Side-chain replacements in a minibinder against an ester cyclase

The target was an ester cyclase from Chloroflexota.

Target sequence: MSVEQNKTIVRRYLEEAVSKGSMSAIETYVSRDIVFTSPYTPQPINGIEGFKQMIGMLHTAFPDLKIHEEDALCEGNTVATRWFATGTHQGDFMGHKPSGRHFKISGQSIYRIKDGKIVEGWVNDDSLGMLQQLGIIPMSS

Starting minibinder sequence: RDRLGEEMERFPEDFARGLMSMEDLIDLHRRVNRRAQRNFDKIVRNPGSEEAREAFREYARANQKVTAARFAMLEEAQ

Predicted starting complex, target first:
Amino acid sequence: MSVEQNKTIVRRYLEEAVSKGSMSAIETYVSRDIVFTSPYTPQPINGIEGFKQMIGMLHTAFPDLKIHEEDALCEGNTVATRWFATGTHQGDFMGHKPSGRHFKISGQSIYRIKDGKIVEGWVNDDSLGMLQQLGIIPMSS
Amino acid sequence: RDRLGEEMERFPEDFARGLMSMEDLIDLHRRVNRRAQRNFDKIVRNPGSEEAREAFREYARANQKVTAARFAMLEEAQ
Repeated sequence: MSVEQNKTIVRRYLEEAVSKGSMSAIETYVSRDIVFTSPYTPQPINGIEGFKQMIGMLHTAFPDLKIHEEDALCEGNTVATRWFATGTHQGDFMGHKPSGRHFKISGQSIYRIKDGKIVEGWVNDDSLGMLQQLGIIPMSS
Repeated sequence: RDRLGEEMERFPEDFARGLMSMEDLIDLHRRVNRRAQRNFDKIVRNPGSEEAREAFREYARANQKVTAARFAMLEEAQ
């Protein structure tokens, strides 16, 4: 697949699977055998069903979650993206009652693409900043 | 030599033994996350290079520790 096709797959995935939380978009862009490392699960996710559960949990907590892609690079079948995420804490998040607070955090991801689907992914974001903005953890020392 | 790397390896045991405060967890998370971000920058600066491949391995490792520290902070806050 071309560099532009791989970048388009990732852009569509971020818009439809992550921001909109569409389960059909997950099946379109995510491999059934996905291995995904995320700050939102304690262990890497193995398989598309665990991936759907993670997205569902995020959208329960943040129904207006949105990923704003800023930049993307592609080398072979690897796509690297830089983005920021926004959301409002409107549901349970990891045992914490909704605070109604907004967050905005920067993040970055690396994806491996095979046969038009994401087969591996790694996410890094400002998880600490998120927890502080939501009031779950005190502001820094 | 790599003091942060050693601290990252020791972290699960230190946390399990009750040796890490919320401040320690915040500091560890912040430092490991900066390492992850620096390695991401190396990957994108010269993709396909051997430096990028090495940086990718360190990026993935650092992300695991950032995640572990986040969950330790959530547990400590409960």

All structures and effects described here were predicted by computer and judged at the binding interface; none was measured.

The starting binder served as the first template. Its Ile43, in helix 2, only grazed target Ile110, and the first design replaced it with glutamate (I43E). Predicted affinity was essentially unchanged, so the template stayed. Glu43 lay against target Leu73, and the position appeared peripheral enough to tolerate a charge.

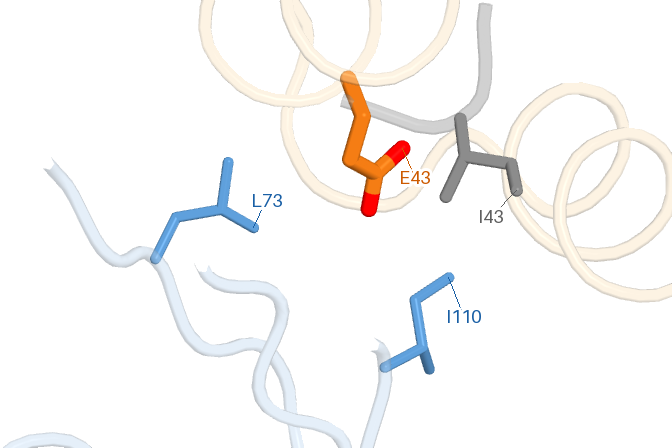
I43E near target Leu73 and Ile110, with the old side chain in gray, the new one in orange and target residues in blue. Each close-up shows one of several predicted models, with close polar atoms joined by dashes; the text counts only contacts that most of the models share.

T67I replaced a helix 3 threonine that rested on target Pro39. The design scored far below the template and could not be placed reliably on the target. Both residues branch at the beta carbon, so the likely difficulty was exchanging a small polar hydroxyl for a bulkier hydrocarbon group.

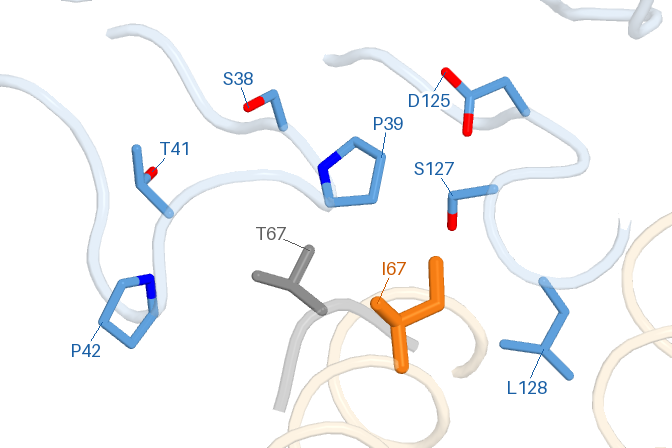
T67I with target Pro39, Asp125 and Ser127.

Binder Tyr59, in helix 3, lightly brushed target Asn124 before the replacement Y59L. The predicted effect was negative, and the binding arrangement became uncertain. So faint a contact hardly explained the loss, although the ring or its hydroxyl may have provided support that leucine could not.

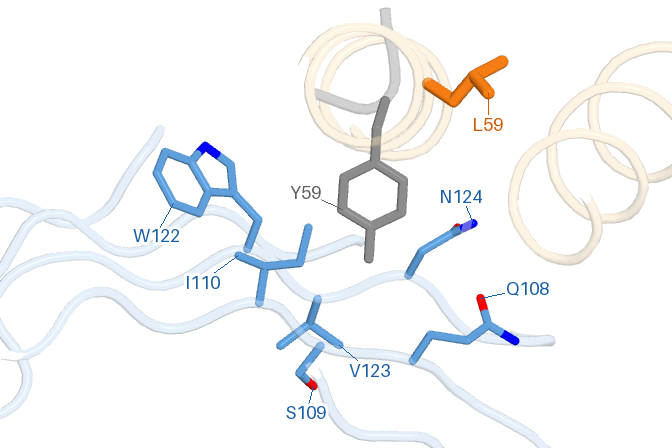
Y59L with target Gln108, Ile110 and Asn124.

V66H put histidine in place of a helix 3 valine that had no consistent contact with the target. It was predicted to impair binding, and no dependable complex emerged. The contacts offered no explanation, but a larger, polar ring may have disturbed the binder's own packing.

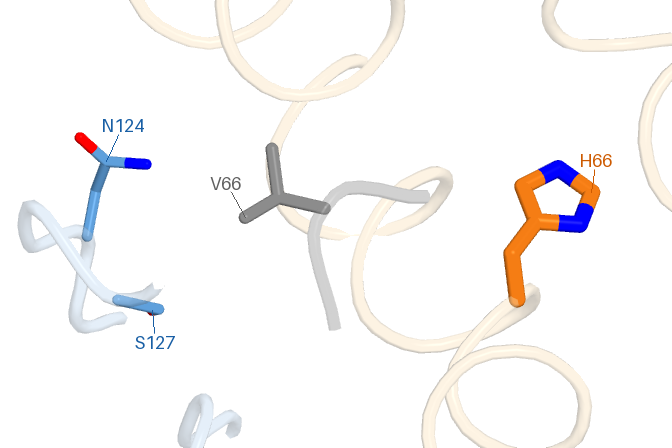
V66H laid onto the template's pose, near target Asn124 and Ser127.

Further along helix 3, Phe71 lay against target Met94. With F71P, predicted affinity decreased sharply, and the binder's position was left in doubt. Proline lacks the backbone NH needed for helical hydrogen bonding, so it probably distorted the helix as well as removing a hydrophobic contact.

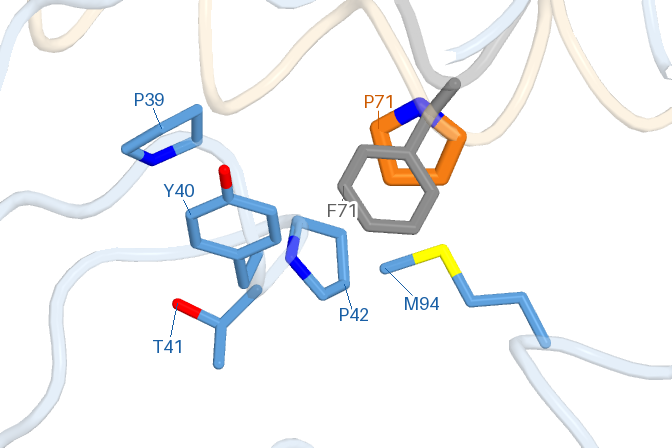
F71P laid onto the template's pose, near target Pro39, Pro42 and Met94.

F56V shortened the helix 3 side chain that sat on target Ile110 and Trp122. The predicted effect was strongly negative, with no trustworthy pose. Valine is hydrophobic too, but was probably too short to cover this patch of the target's sheet.

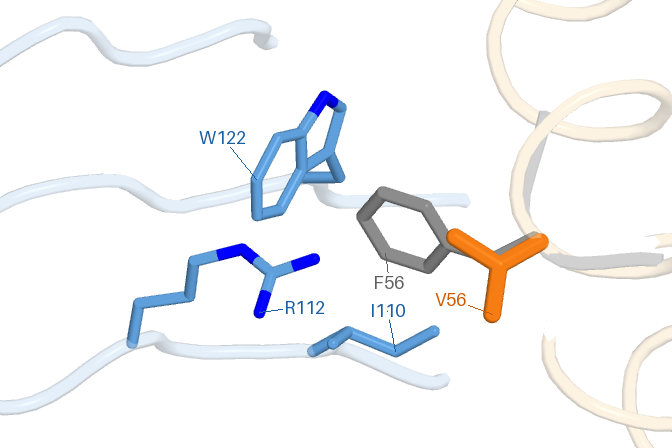
F56V laid onto the template's pose, near target Ile110, Arg112 and Trp122.

F71I returned to the binder phenylalanine that touched target Met94. This design scored well below the template and also lacked a reliable placement. Hydrophobicity alone was evidently insufficient: isoleucine branches next to the backbone, which may have suited neither the helix nor the available space.

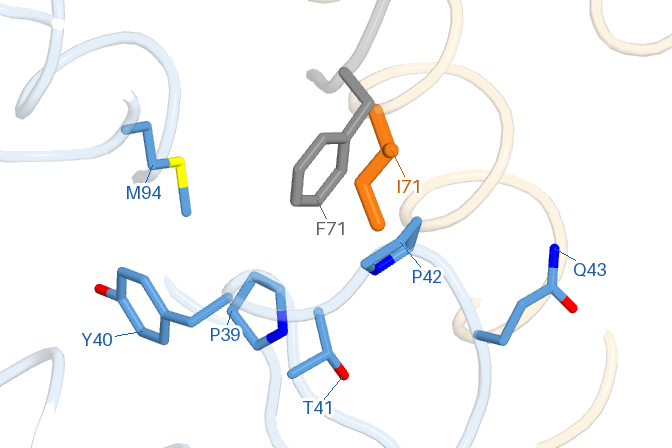
F71I laid onto the template's pose, near target Pro39, Pro42 and Met94.

L28F enlarged a helix 2 leucine that made no regular contact with the target. Predicted affinity increased greatly, and this design became the template. Phe28 also stayed clear of the target, while binder Asn63 gained packing against target Asn124. The effect was presumably indirect, perhaps through firmer packing among the binder's helices.

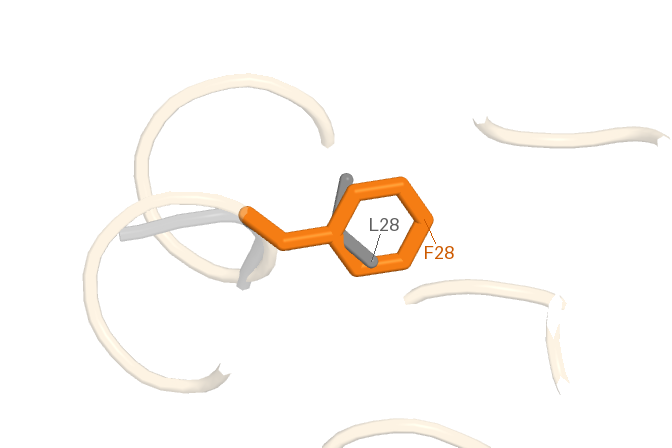
L28F, with no target residue close enough to be drawn.

In the new template, binder Tyr59 hydrogen-bonded to the backbone of target Gln108 and leaned on target Ile110 and Asn124. Y59F removed just its hydroxyl, and the design scored below the template. The ring kept its packing, but the hydrogen bond disappeared, as did the bond and packing between binder Asn63 and target Asn124. The hydroxyl, which leucine also lacked, seemed to help align this part of the interface.

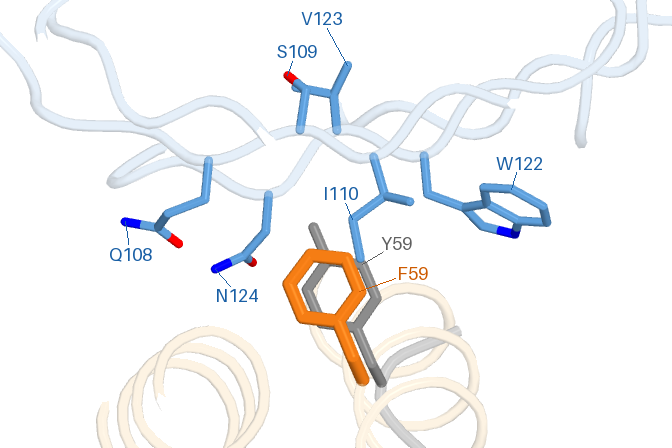
Y59F with target Gln108, Ile110 and Asn124.

N63L replaced the helix 3 asparagine that both packed against target Asn124 and hydrogen-bonded to it. It was predicted to impair binding severely, and the complex could not be modelled with confidence. Leucine is similar in size but cannot hydrogen-bond through its side chain, so it probably left polar target groups without a partner.

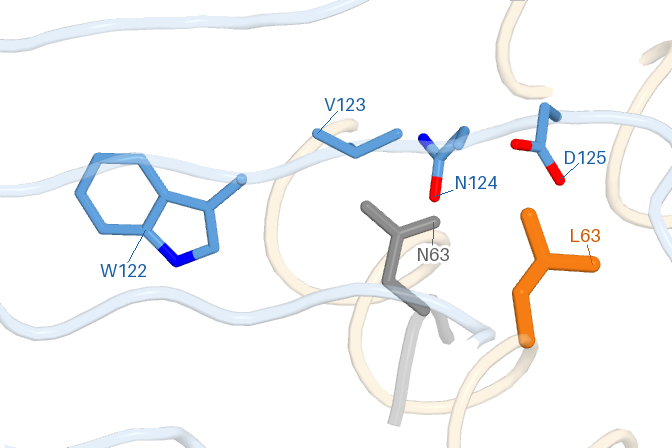
N63L with target Trp122, Asn124 and Asp125.

Binder Met73, in helix 3, touched target Leu128 before the replacement M73L. The predicted effect was positive, and the template now carried L28F and M73L. Leu73 of the binder met target Ile137 instead. Leucine is less flexible than methionine and may have settled against this hydrophobic surface at a lower entropic cost.

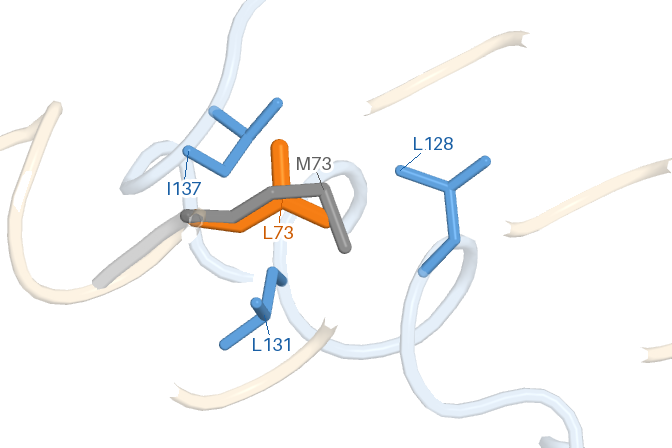
M73L with target Leu128, Leu131 and Ile137.

P47K altered the binder loop between helices 2 and 3, where proline rested on target Glu75. Predicted affinity fell steeply. The binder shifted, and Lys47 only skimmed the glutamate despite their opposite charges. Binder Arg53 formed a salt bridge with target Glu75, but the one between binder Asp41 and target Arg82 was lost, along with packing on target Ile110 by binder Phe40 and on target Ile137 by binder Met22. Proline's rigidity had probably helped hold the helices in position.

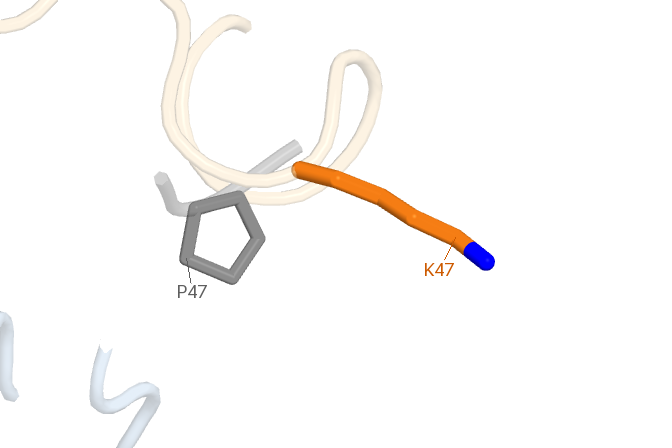
P47K, with the old binder laid onto the new pose and no target residue close enough to be drawn.

Binder Arg70, in helix 3, lay against target Tyr40, Ser127 and Leu131, and hydrogen-bonded to the side chain and backbone of that serine. The replacement R70L was predicted to improve binding substantially and joined L28F and M73L in the template. Leu70 gave up the hydrogen bonds and nestled against target Leu131 and Ile137, a hydrophobic patch that probably suited it better than a charged group. The binder also shifted, so the gain may not have been purely local. Its His29, Ala36 and Phe40 reached target Asp126, Asn124 and Thr81 respectively, while its Met22 and Ile26 left target Ile137 and its Phe40 left target Ile110.

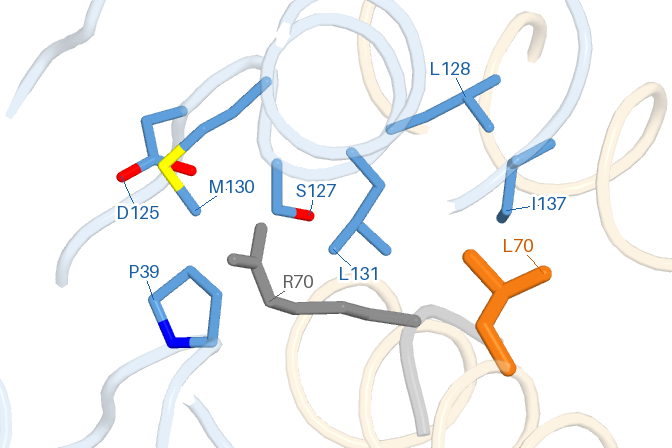
R70L with target Ser127, Leu128, Leu131 and Ile137.

A68W placed tryptophan where a helix 3 alanine touched target Pro42. The design scored about level with the template and was not carried forward. Trp68 spread over target Tyr40, Thr41, Pro42 and Met94 and hydrogen-bonded to the backbone of target Pro39 and Thr41. However, binder Gln64 rearranged its contacts, and binder Asn63 lost its packing on target Pro39 and its bond to target Ser127. Gains and losses may have cancelled.

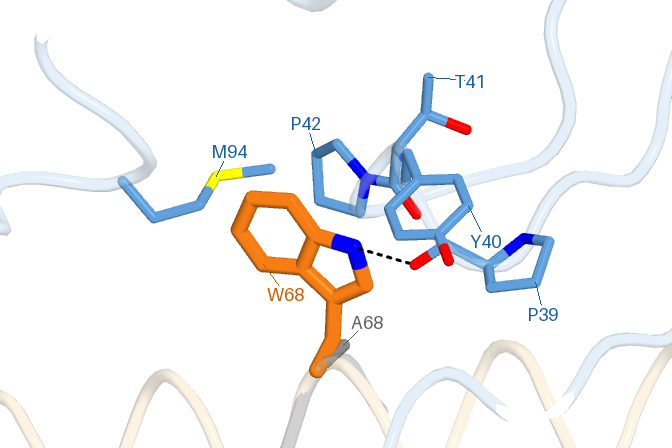
A68W with target Pro39, Tyr40, Thr41, Pro42 and Met94.

Binder Gln37, in helix 2, made only glancing contact with target Gln108. The predicted effect of Q37M was neutral, and the template was kept. Methionine just skirted target Ser106 and Gln108, apparently finding little surface against which to bury itself.

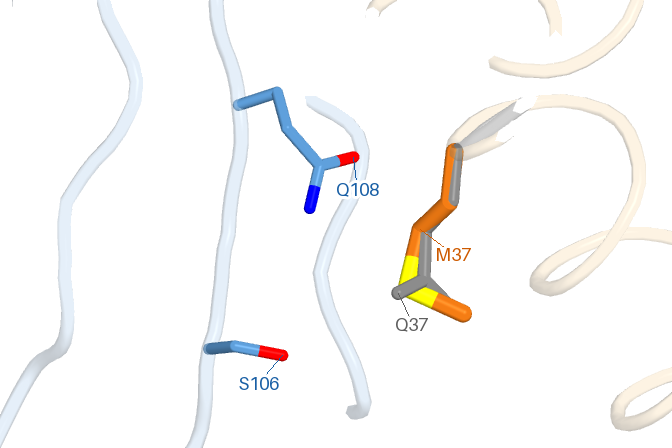
Q37M with target Ser106 and Gln108.

F71L replaced the binder phenylalanine that by now contacted target Phe93, Met94 and Leu131. Predicted affinity held roughly steady, and the template retained Phe71. Leucine kept the contacts with target Met94 and Leu131, while binder Val44 gained one with target Leu73. An aromatic ring thus seemed dispensable here. Leucine suits a helix better than proline or isoleucine, which could explain the contrast, although those were tried on an earlier template.

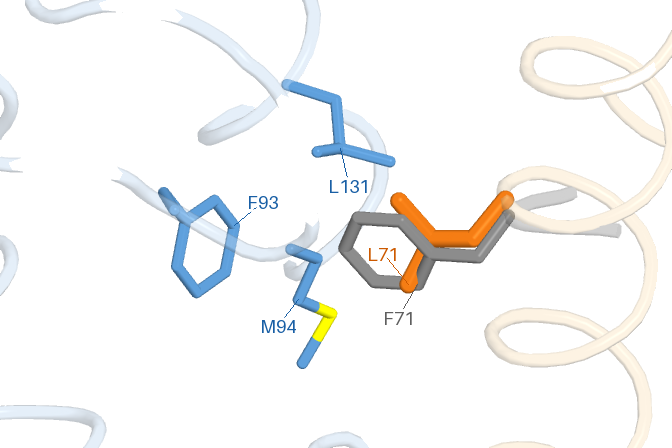
F71L with target Phe93, Met94 and Leu131.

A36G removed the helix 2 methyl group that sat against target Asn124. The design scored much the same as the template and was not adopted. Gly36 scarcely reached target Gln108 and Asn124. Small adjustments may have compensated: binder Asn33 gained a backbone hydrogen bond to target Asn124 and binder Ile26 and Val44 found new packing, while binder Arg53 and Asn63 lost some.

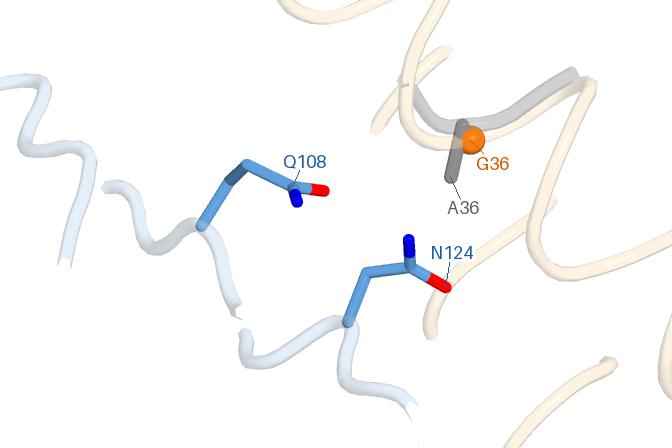
A36G with target Gln108 and Asn124.

The best design overall combined L28F, M73L and R70L. It scored far above the starting binder, and its interface was predicted with confidence.

Final sequence: RDRLGEEMERFPEDFARGLMSMEDLIDFHRRVNRRAQRNFDKIVRNPGSEEAREAFREYARANQKVTAALFALLEEAQ

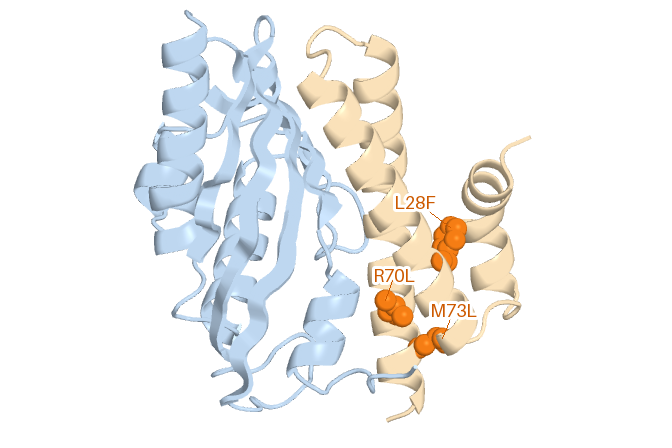
The whole final complex, with the target in pale blue, the binder in pale orange and the side chains that differ from the start as orange spheres.

The predictions favored a polar centre flanked by hydrophobic packing. At the centre, target Asn124 and Ser127 paired with binder Asn63, supported by hydrogen bonds from binder His29, Asn33 and Thr67. Hydrophobic replacements at binder positions 63 and 67 were strongly disfavored, and tyrosine was preferred at 59, probably for its hydroxyl.

On one flank, target Ile110 and Trp122 called for a large side chain such as binder Phe56. On the other, the surface around target Met94, Leu131 and Ile137 favored leucine at binder positions 70 and 73 and phenylalanine or leucine at 71, where proline and isoleucine were best avoided. Other modelled contacts went untested: binder Ile26 and Arg30 on target Leu128, binder Phe40 on the target's sheet, binder Asp41 with target Arg82, and binder Gln64 along the target's loop from Ser38 to Pro44.

The predictions also favored residues that may shape the binder itself, namely Phe28, Pro47 and valine over histidine at 66. Binder positions 36, 37, 43 and 68 tolerated the replacements tried but gained nothing. Overall, the models favored matching side-chain shape and polarity to each patch of the target over simply adding contacts.